# A nanobody against a recombinase catalytic domain

The starting design is a 125-residue nanobody that sits against its target through CDR2 and CDR3. The target is a resolvase/invertase-type recombinase catalytic domain-containing protein from Streptomycetaceae.

Target: MNHKTSVAYGYMRVFCDVTSQQVLAMEARIHRFAQVERLQLVSIYNEFVNGDQSVFNDLVTEVKRASAEVVIVPSLRHFSRNGLLQSLMLSRLEDAAGVEVLTLKEDGADREVPQ

Starting nanobody: QVQLVETGGGLVQTGGSLRLSCKASGRTSSTASTGWFRQAPGKERDFVAKILLRRGRTTYADSVKGRFTISRDNASNMVYLLMNNLKPEDTAVYYCAARKRGQSYTNDPSAYAYWGQGTQVTVSS

Backbone model:
């Protein structure tokens, strides 16, 4: 059995109507997930600007540099709500950077902001 | 969609070994992990092991850690569960299950979209 602890990063998009308390709660969920899965979580990258990918691009660069094995996201909507762009961003991490993208357990939190 | 078929179950004595196989067919590129679950008579379906298909990272239930080994062969769309040192409490119907890309990564059966029909494993004293 390989005894090396897998290196992980987090990524989440902070949507415009999300409170600071909700951001902290989501970050805590990412930390807890990493602990349960025995992953070494290095950092969580937060994307604040709607439609922007600059933080995501920095994450891709960092996971390649660090030879990271895992990226944790709350759900794939944090990449984009556009299905094509979501798939492209997933491919940049999984296929181009070679990481496993793992998502958190869905709960009622994704329903607390209906349109 | 994805179809899963388990094989390799049977009757074995305590201390024995079995290897279960799970063959996936259909739109297999949409799946990100495969898990094994088991259900004993009168009990709930319990997590046994799971494997991330791309990089091969494995997770085991505490009750089987050190005795069971999950592995995969992506070229043949096969996932295996090698069960060593079997005990009567391992008696159950064993199911393989597949999780879709983007679905929650948990040990909960509800996170798995596709299921096989199960294969019986019976461990006699």
């Amino acid at each position: 059995m390989n005894h090396k602890t897998s290196v992980a990063y987090g990524y989440m998009r902070v949507f415009c109507d999300v409170t600071s308390q909700q951001v902290l709660a989501m970050e805590a969920r990412i930390h807890r997930f990493a602990q349960v899965e025995r992953l070494q979580l290095v950092s969580i990258y937060n994307e604040f600007v709607n439609g922007d990918q600059s933080v995501f691009n920095d994450l891709v660069t960092e996971v390649k540099r660090a030879s990271a094995e895992v990226v944790i996201v709350p759900s794939l909507r944090h990449f984009s709500r556009n299905g094509l762009l979501q798939s492209l961003m997933l491919s940049r991490l999984e296929d181009a950077a070679g990481v496993e993208v793992l998502t958190l357990k869905e709960d009622g939190a994704d329903r607390e902001v209906p349109q | 969609q994805v179809q899963l078929v388990e094989t390799g179950g049977g009757l074995v004595q305590t201390g024995g070994s079995l290897r279960l196989s799970c063959k996936a067919s259909g739109r297999t590129s949409s799946t990100a992990s495969t898990g094994w679950f088991r259900q004993a008579p009168g009990k709930e379906r319990d997590f046994v092991a799971k494997i991330l298909l791309r990089r091969g990272r494995t997770t085991y239930a505490d009750s089987v850690k050190g005795r069971f080994t999950i592995s995969r062969d992506n070229a043949s769309n096969m996932v295996y569960l090698l069960m060593n040192n079997l005990k009567p409490e391992d008696t159950a119907v064993y199911y393989c299950a597949a999780r879709k890309r983007g679905q929650s990564y948990t040990n909960d059966p509800s996170a798995y979209a596709y299921w096989g029909q199960g294969t019986q494993v019976t461990v006699s004293s």

Numbering runs sequentially along each chain, without an antibody scheme. The arginine-rich CDR2 faces the target's acidic E37, E69, E94, D95 and E100, while CDR3 hydrogen-bonds along the target strand at T103. None of these binders has been made or tested; all structures and binding effects are predictions.

Each step mutates the working design, the best nanobody so far.

## CDR2 at the acidic patch

Step 1. What does R54N do? The binder's R54 forms a salt bridge with target D95, lies against E94 and E100, and hydrogen-bonds to both.

Result: The variant is a poorer predicted binder and is set aside. Its placement is uncertain. Asparagine is short and neutral, so it probably cannot span this acidic patch as arginine does.

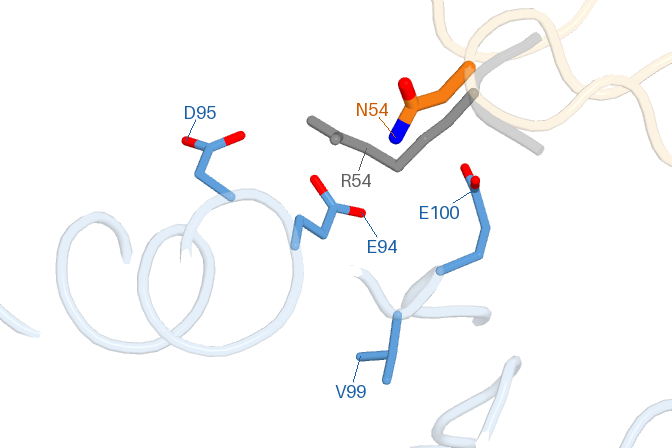
R54N near target E94, D95 and E100, with the old side chain gray, the new one orange and target residues blue. These views use one predicted model apiece and draw its polar contacts as dashes; the discussion ignores those that don't recur across predictions.

Step 2. How about L52I, where the binder's leucine rests against target E100 and L102?

Result: The mutation is predicted to be neutral, so leucine stays. Isoleucine, similar in size and character, touches the same residues. Elsewhere, binder D108 gains a salt bridge to target K105 while binder R54 and R55 lose contacts with E100, changes that may offset each other.

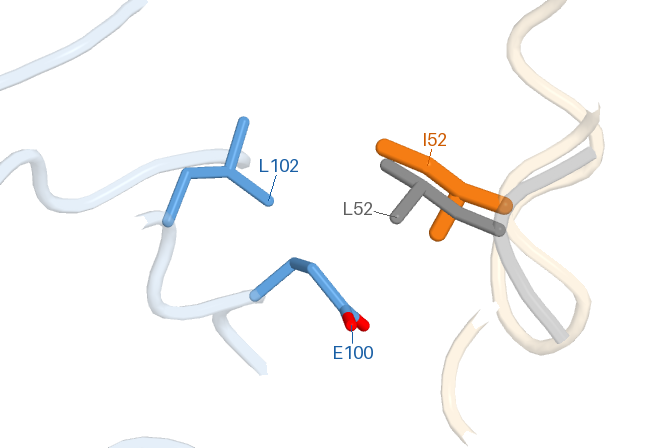
L52I beside target E100 and L102.

## CDR3 along the strand, with CDR2 alongside

Step 3. What follows from Y105K with T106Q? Binder Y105 nestles against target F33, E37 and L102 and pairs its backbone with T103. Binder T106 touches target K105.

Result: The pair is predicted to destabilize the complex severely and is dropped. No reliable arrangement emerges. Losing an aromatic ring from a largely hydrophobic site is a plausible cause, though neither mutation is isolated.

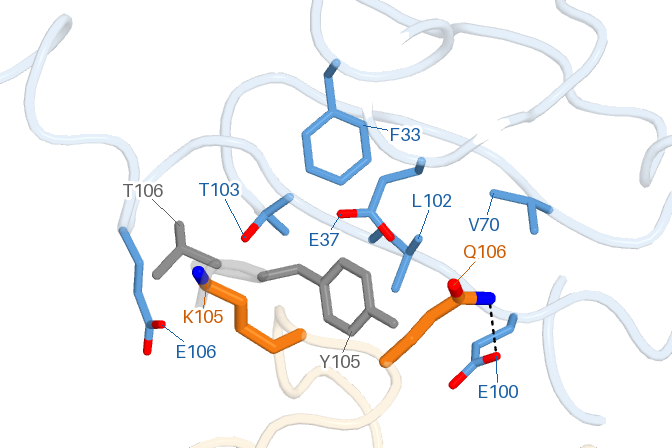
Y105K and T106Q near target F33, E37, L102 and T103.

Step 4. What if R54S accompanies Y105F? Binder R54 reaches target E94, D95 and E100, and Y105 meets F33, E37 and L102.

Result: By the model, this variant is far less likely to bind, and it is discarded. Its position is unresolved. Phenylalanine keeps the ring, whereas serine gives up arginine's reach and charge. Step 1 makes the serine a suspect, but the missing tyrosine hydroxyl could matter too.

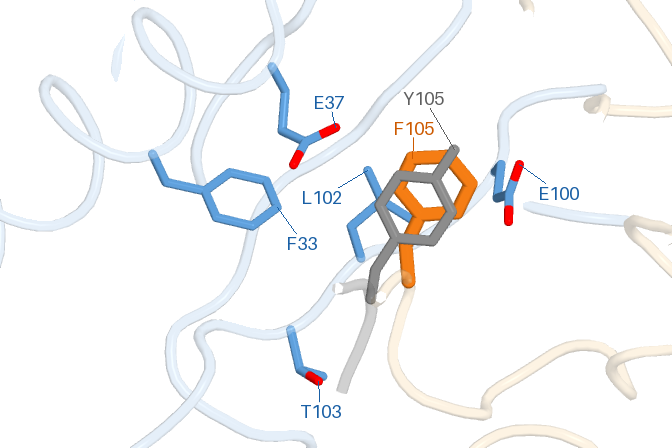
Y105F near target F33, E37 and L102.

Step 5. Where does S104L lead? The binder's serine hydrogen-bonds to the backbone of target L104 and touches target K105.

Result: It is predicted to be harmful, and serine stays. The model cannot place the variant dependably. Leucine has no hydroxyl to offer the target backbone, and its bulk may crowd the strand.

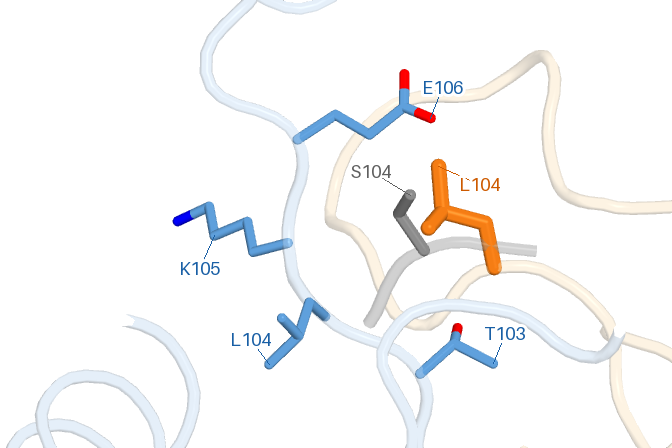
S104L beside target T103, L104 and K105.

Step 6. What happens with L52K and R57Y together? Binder L52 contacts target E100 and L102, while R57 hydrogen-bonds to target S6 and the E37 backbone and leans on L39.

Result: This is a much poorer predicted binder and is not kept. No convincing complex forms in the model. Lysine may be too long for its site, or tyrosine may miss arginine's hydrogen bonds; the pair cannot tell us which.

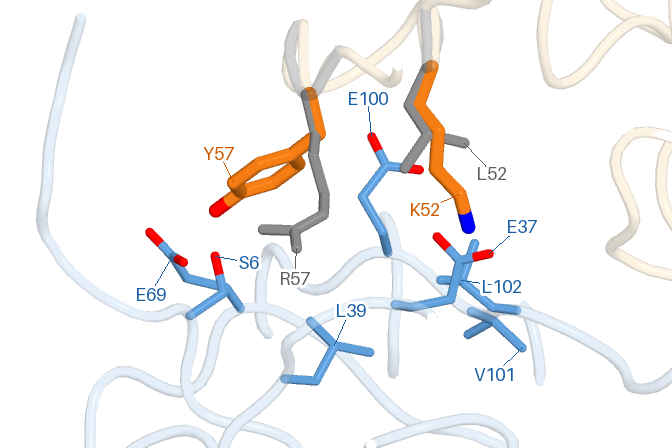
L52K and R57Y, overlaid on the working design's pose, near target S6, E37, L39, E100 and L102.

Step 7. And G102R combined with S104L? Binder G102 hydrogen-bonds through its backbone to target T103, and S104 bonds to the backbone of target L104.

Result: The combination is predicted to be strongly deleterious and is abandoned. Its binding mode is unclear. Because S104L alone costs less, arginine probably adds harm, perhaps by crowding a close backbone approach.

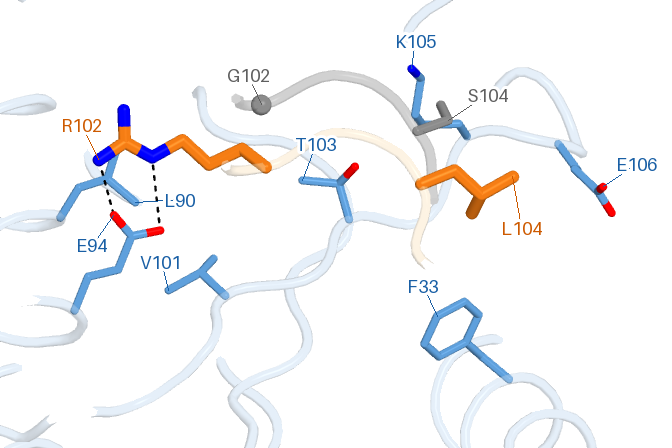
G102R and S104L near target E94, T103 and K105.

## CDR2 around target E100 and E37

Step 8. What does L52T make of the binder leucine's contacts with target E100 and L102?

Result: The mutation is predicted to stabilize the complex, and it enters the working design. Threonine gives up L102 but stays against E100 and now hydrogen-bonds to it. Isoleucine is also branched yet brings no gain, so the hydroxyl is the likely advantage beside this carboxylate.

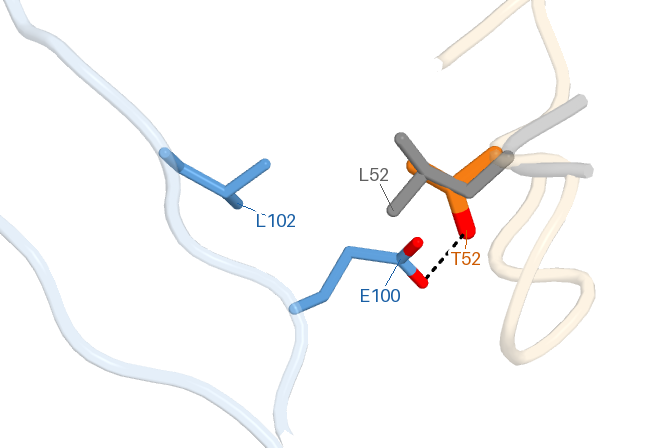
L52T beside target E100 and L102.

Step 9. How does R55T fare? Binder R55 lies along target E69 and E100, forms a salt bridge with E69, and hydrogen-bonds to the G98 backbone and, through its own backbone, to E100.

Result: The variant is less likely to bind, by the model, so R55 remains. Threonine retains only a contact with E100, and binder R54 stops resting against that residue. The side chain seems too short to cover E69 and G98.

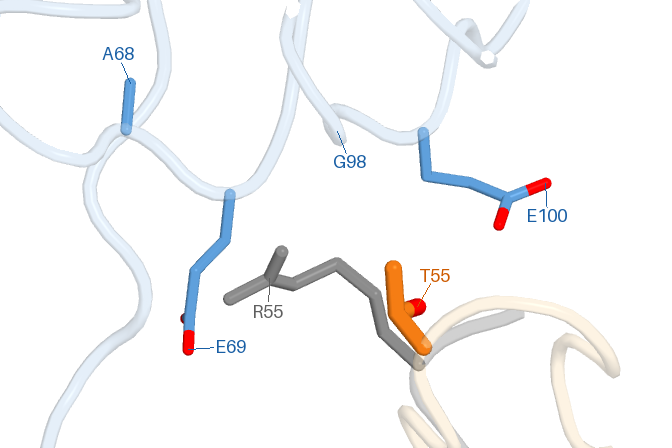
R55T near target E69, G98 and E100.

Step 10. What comes of T52K with R99G? Binder T52 hydrogen-bonds to target E100, and R99, in CDR3, only grazes target L102.

Result: The pair is predicted to be very harmful and is left behind. Where it would sit is uncertain. Lysine removes the threonine hydroxyl, and glycine may loosen CDR3. Both variants with lysine at 52 fare badly, but each carries another mutation.

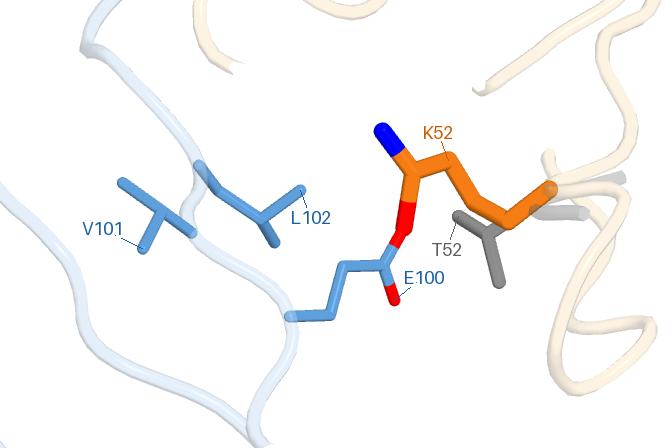
T52K near target E100, V101 and L102.

Step 11. What about R54H, at the binder arginine that reaches target E94, D95 and E100?

Result: A large destabilization of the complex is predicted, and arginine stays. No trustworthy placement is found. Like asparagine, histidine is shorter and largely uncharged, and its rigid ring may fit more awkwardly still.

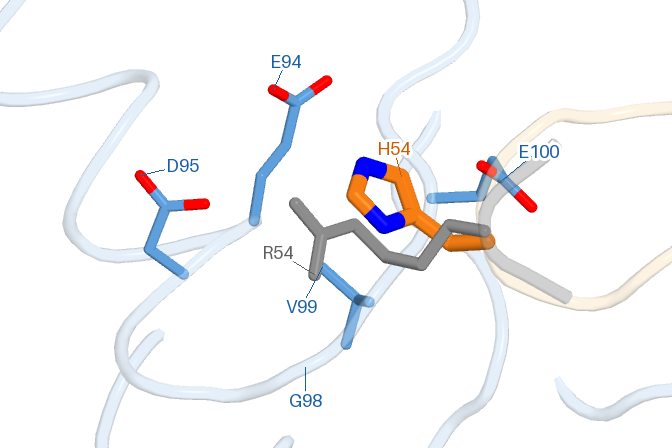
R54H, overlaid on the working design's pose, near target E94, D95 and E100.

Step 12. What is the effect of T59N? In the working design, this CDR2 threonine hydrogen-bonds to target E37.

Result: It is predicted to be harmless but no improvement, so T59 remains. Asparagine only brushes E37, suggesting that this peripheral hydrogen bond contributes little.

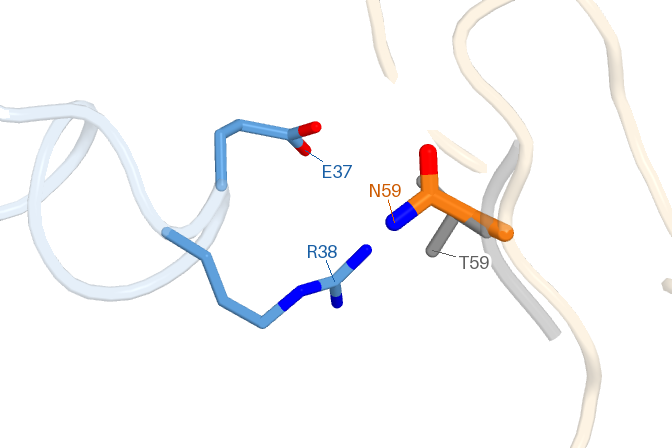
T59N beside target E37 and R38.

## CDR3 between strand and helices

Step 13. What does Y105R do where the binder's tyrosine meets target F33, E37 and L102?

Result: The variant is a far poorer predicted binder and is dropped. The model settles on no clear arrangement. Although arginine could pair with E37, the site appears to need a ring against F33 and L102, consistent with step 3.

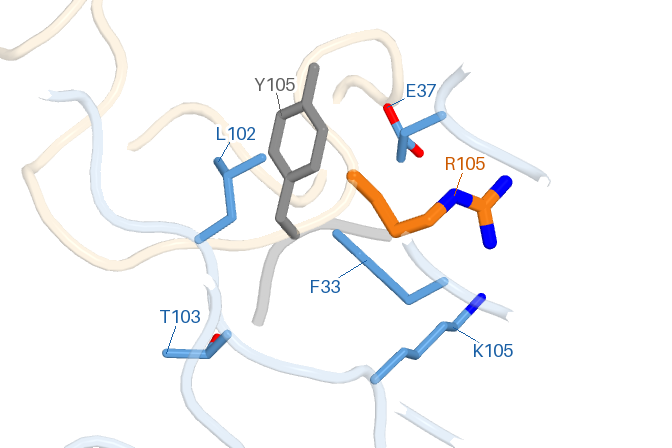
Y105R near target F33, E37 and L102.

Step 14. How does G102V affect the binder glycine whose backbone bonds to target T103?

Result: The mutation is predicted to be deleterious, and glycine is retained. The complex is poorly defined. Valine may obstruct the close approach or disfavor a loop shape that glycine allows, as arginine may in step 7.

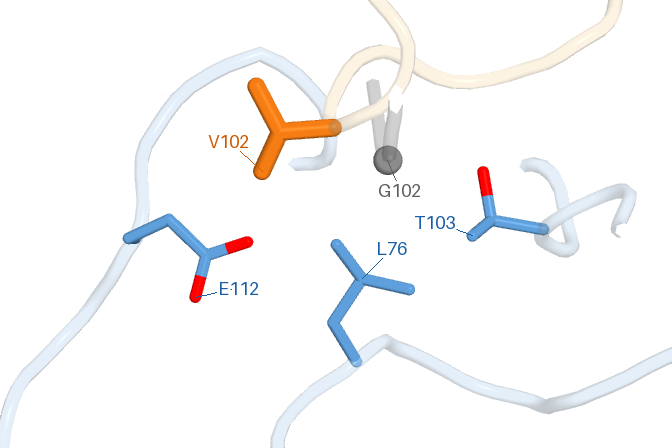
G102V near target L76 and T103.

Step 15. What changes with R101K? Binder R101 touches target L90 and now forms salt bridges with E94 and D95.

Result: Predicted binding is about the same, and arginine stays. Lysine keeps L90 and the E94 salt bridge but loses D95. Elsewhere, binder R55 gains contact with target V99, and binder S104 loses a backbone hydrogen bond to T103. Either long, positive side chain seems adequate.

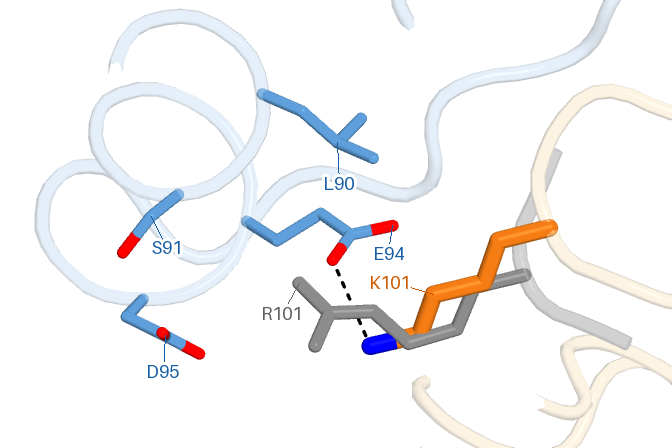
R101K near target L90, E94 and D95.

Step 16. What would R99F do, at a binder arginine that only skims target L102?

Result: By the model, binding becomes much less likely, and R99 is kept. The variant has no dependable position. So slight a contact does not explain the loss; the arginine may support the shape of CDR3.

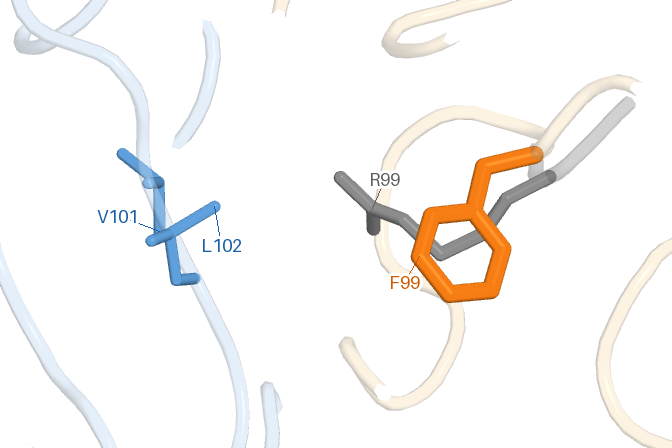
R99F near target V101 and L102.

## The flanks of the interface

Step 17. What do L53N and T106F bring? Binder L53 hardly reaches target E100, and T106 by now has no steady target contact.

Result: Together they are predicted to be beneficial, and both join the working design. N53 remains marginal to E100, while F106 rests against target K105. A ring suits the hydrocarbon stretch of a lysine, which may explain the gain, but neither mutation is tried alone.

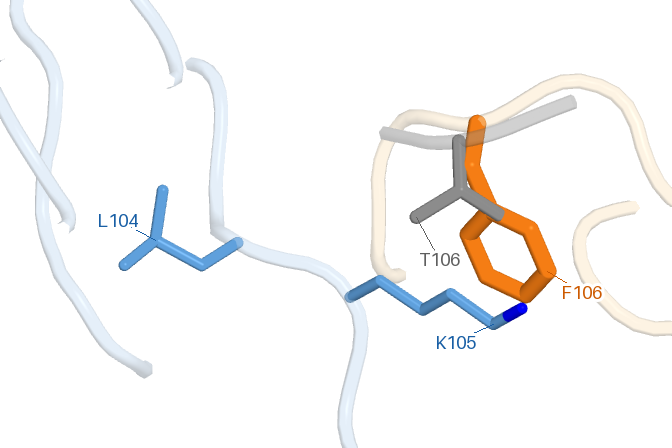
T106F beside target L104 and K105.

Step 18. How does R55Y turn out? At this point binder R55 lies against target E69 and E100, hydrogen-bonds to the A68 and G98 backbones, and bonds through its own backbone to E100.

Result: It is predicted to be helpful and is carried forward. Tyrosine covers E69, G98 and E100 and keeps the hydrogen bonds to G98 and E100. The gain comes even though binder R54 loses its D95 salt bridge and its packing against E94. With step 9, this suggests that reach and surface coverage matter more than charge at 55.

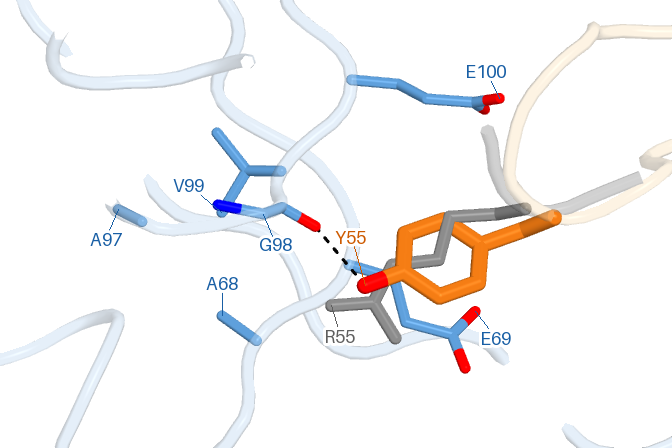
R55Y near target E69, G98 and E100.

Step 19. What about T52S with R57Q? Binder T52 hydrogen-bonds to target E100, and R57 engages target S6, L39 and the E37 backbone.

Result: The pair is predicted to destabilize the complex greatly and is not adopted. Its placement is unreliable. Serine keeps the hydroxyl but loses a methyl group, and glutamine lacks arginine's length and charge. Either could be responsible.

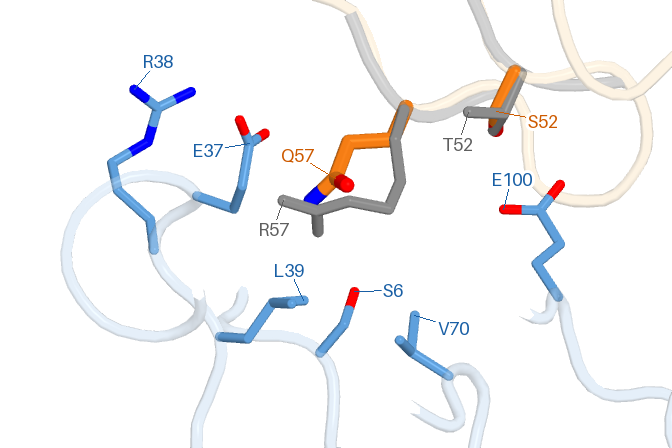
T52S and R57Q, overlaid on the working design's pose, near target S6, E37, L39 and E100.

## The whole interface

The best design comes from step 18 and carries L52T, L53N, R55Y and T106F. It is a far better predicted binder than the start, with moderate confidence in the modelled interface.

Final nanobody: QVQLVETGGGLVQTGGSLRLSCKASGRTSSTASTGWFRQAPGKERDFVAKITNRYGRTTYADSVKGRFTISRDNASNMVYLLMNNLKPEDTAVYYCAARKRGQSYFNDPSAYAYWGQGTQVTVSS

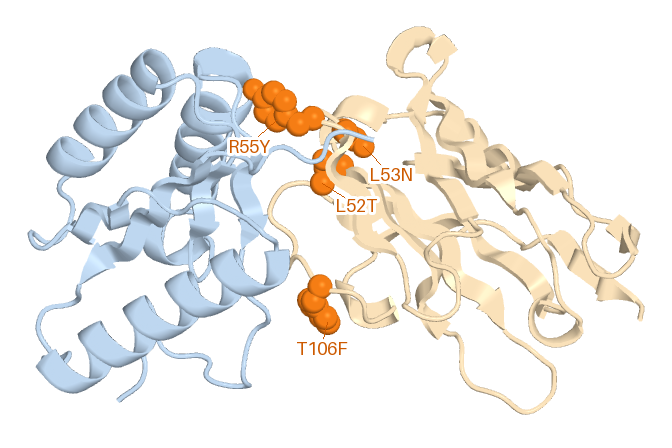
The final complex, with the target pale blue, the binder pale orange and side chains that differ from the start as orange spheres.

In CDR2, the predictions favor a threonine at 52 to hydrogen-bond with target E100, an arginine at 54 to reach the target's E94 backbone, and a tyrosine at 55 to cover target E69 and G98. Arginine at 57 is worth keeping, although its replacements come only in pairs.

In CDR3, they favor arginine or lysine at 101 facing target E94, glycine at 102 and serine at 104 along the target backbone, and tyrosine at 105 against target F33 and L102. Phenylalanine at 106 is favored in combination with asparagine at 53.

They argue against shortening the binder's R54, putting a small residue like threonine at 55, adding bulk at 102 or 104, placing a positive charge at 105, or replacing R99 merely because it makes little contact. Acidic as this target surface is, the predictions favor a close fit at each position over simply adding positive charge.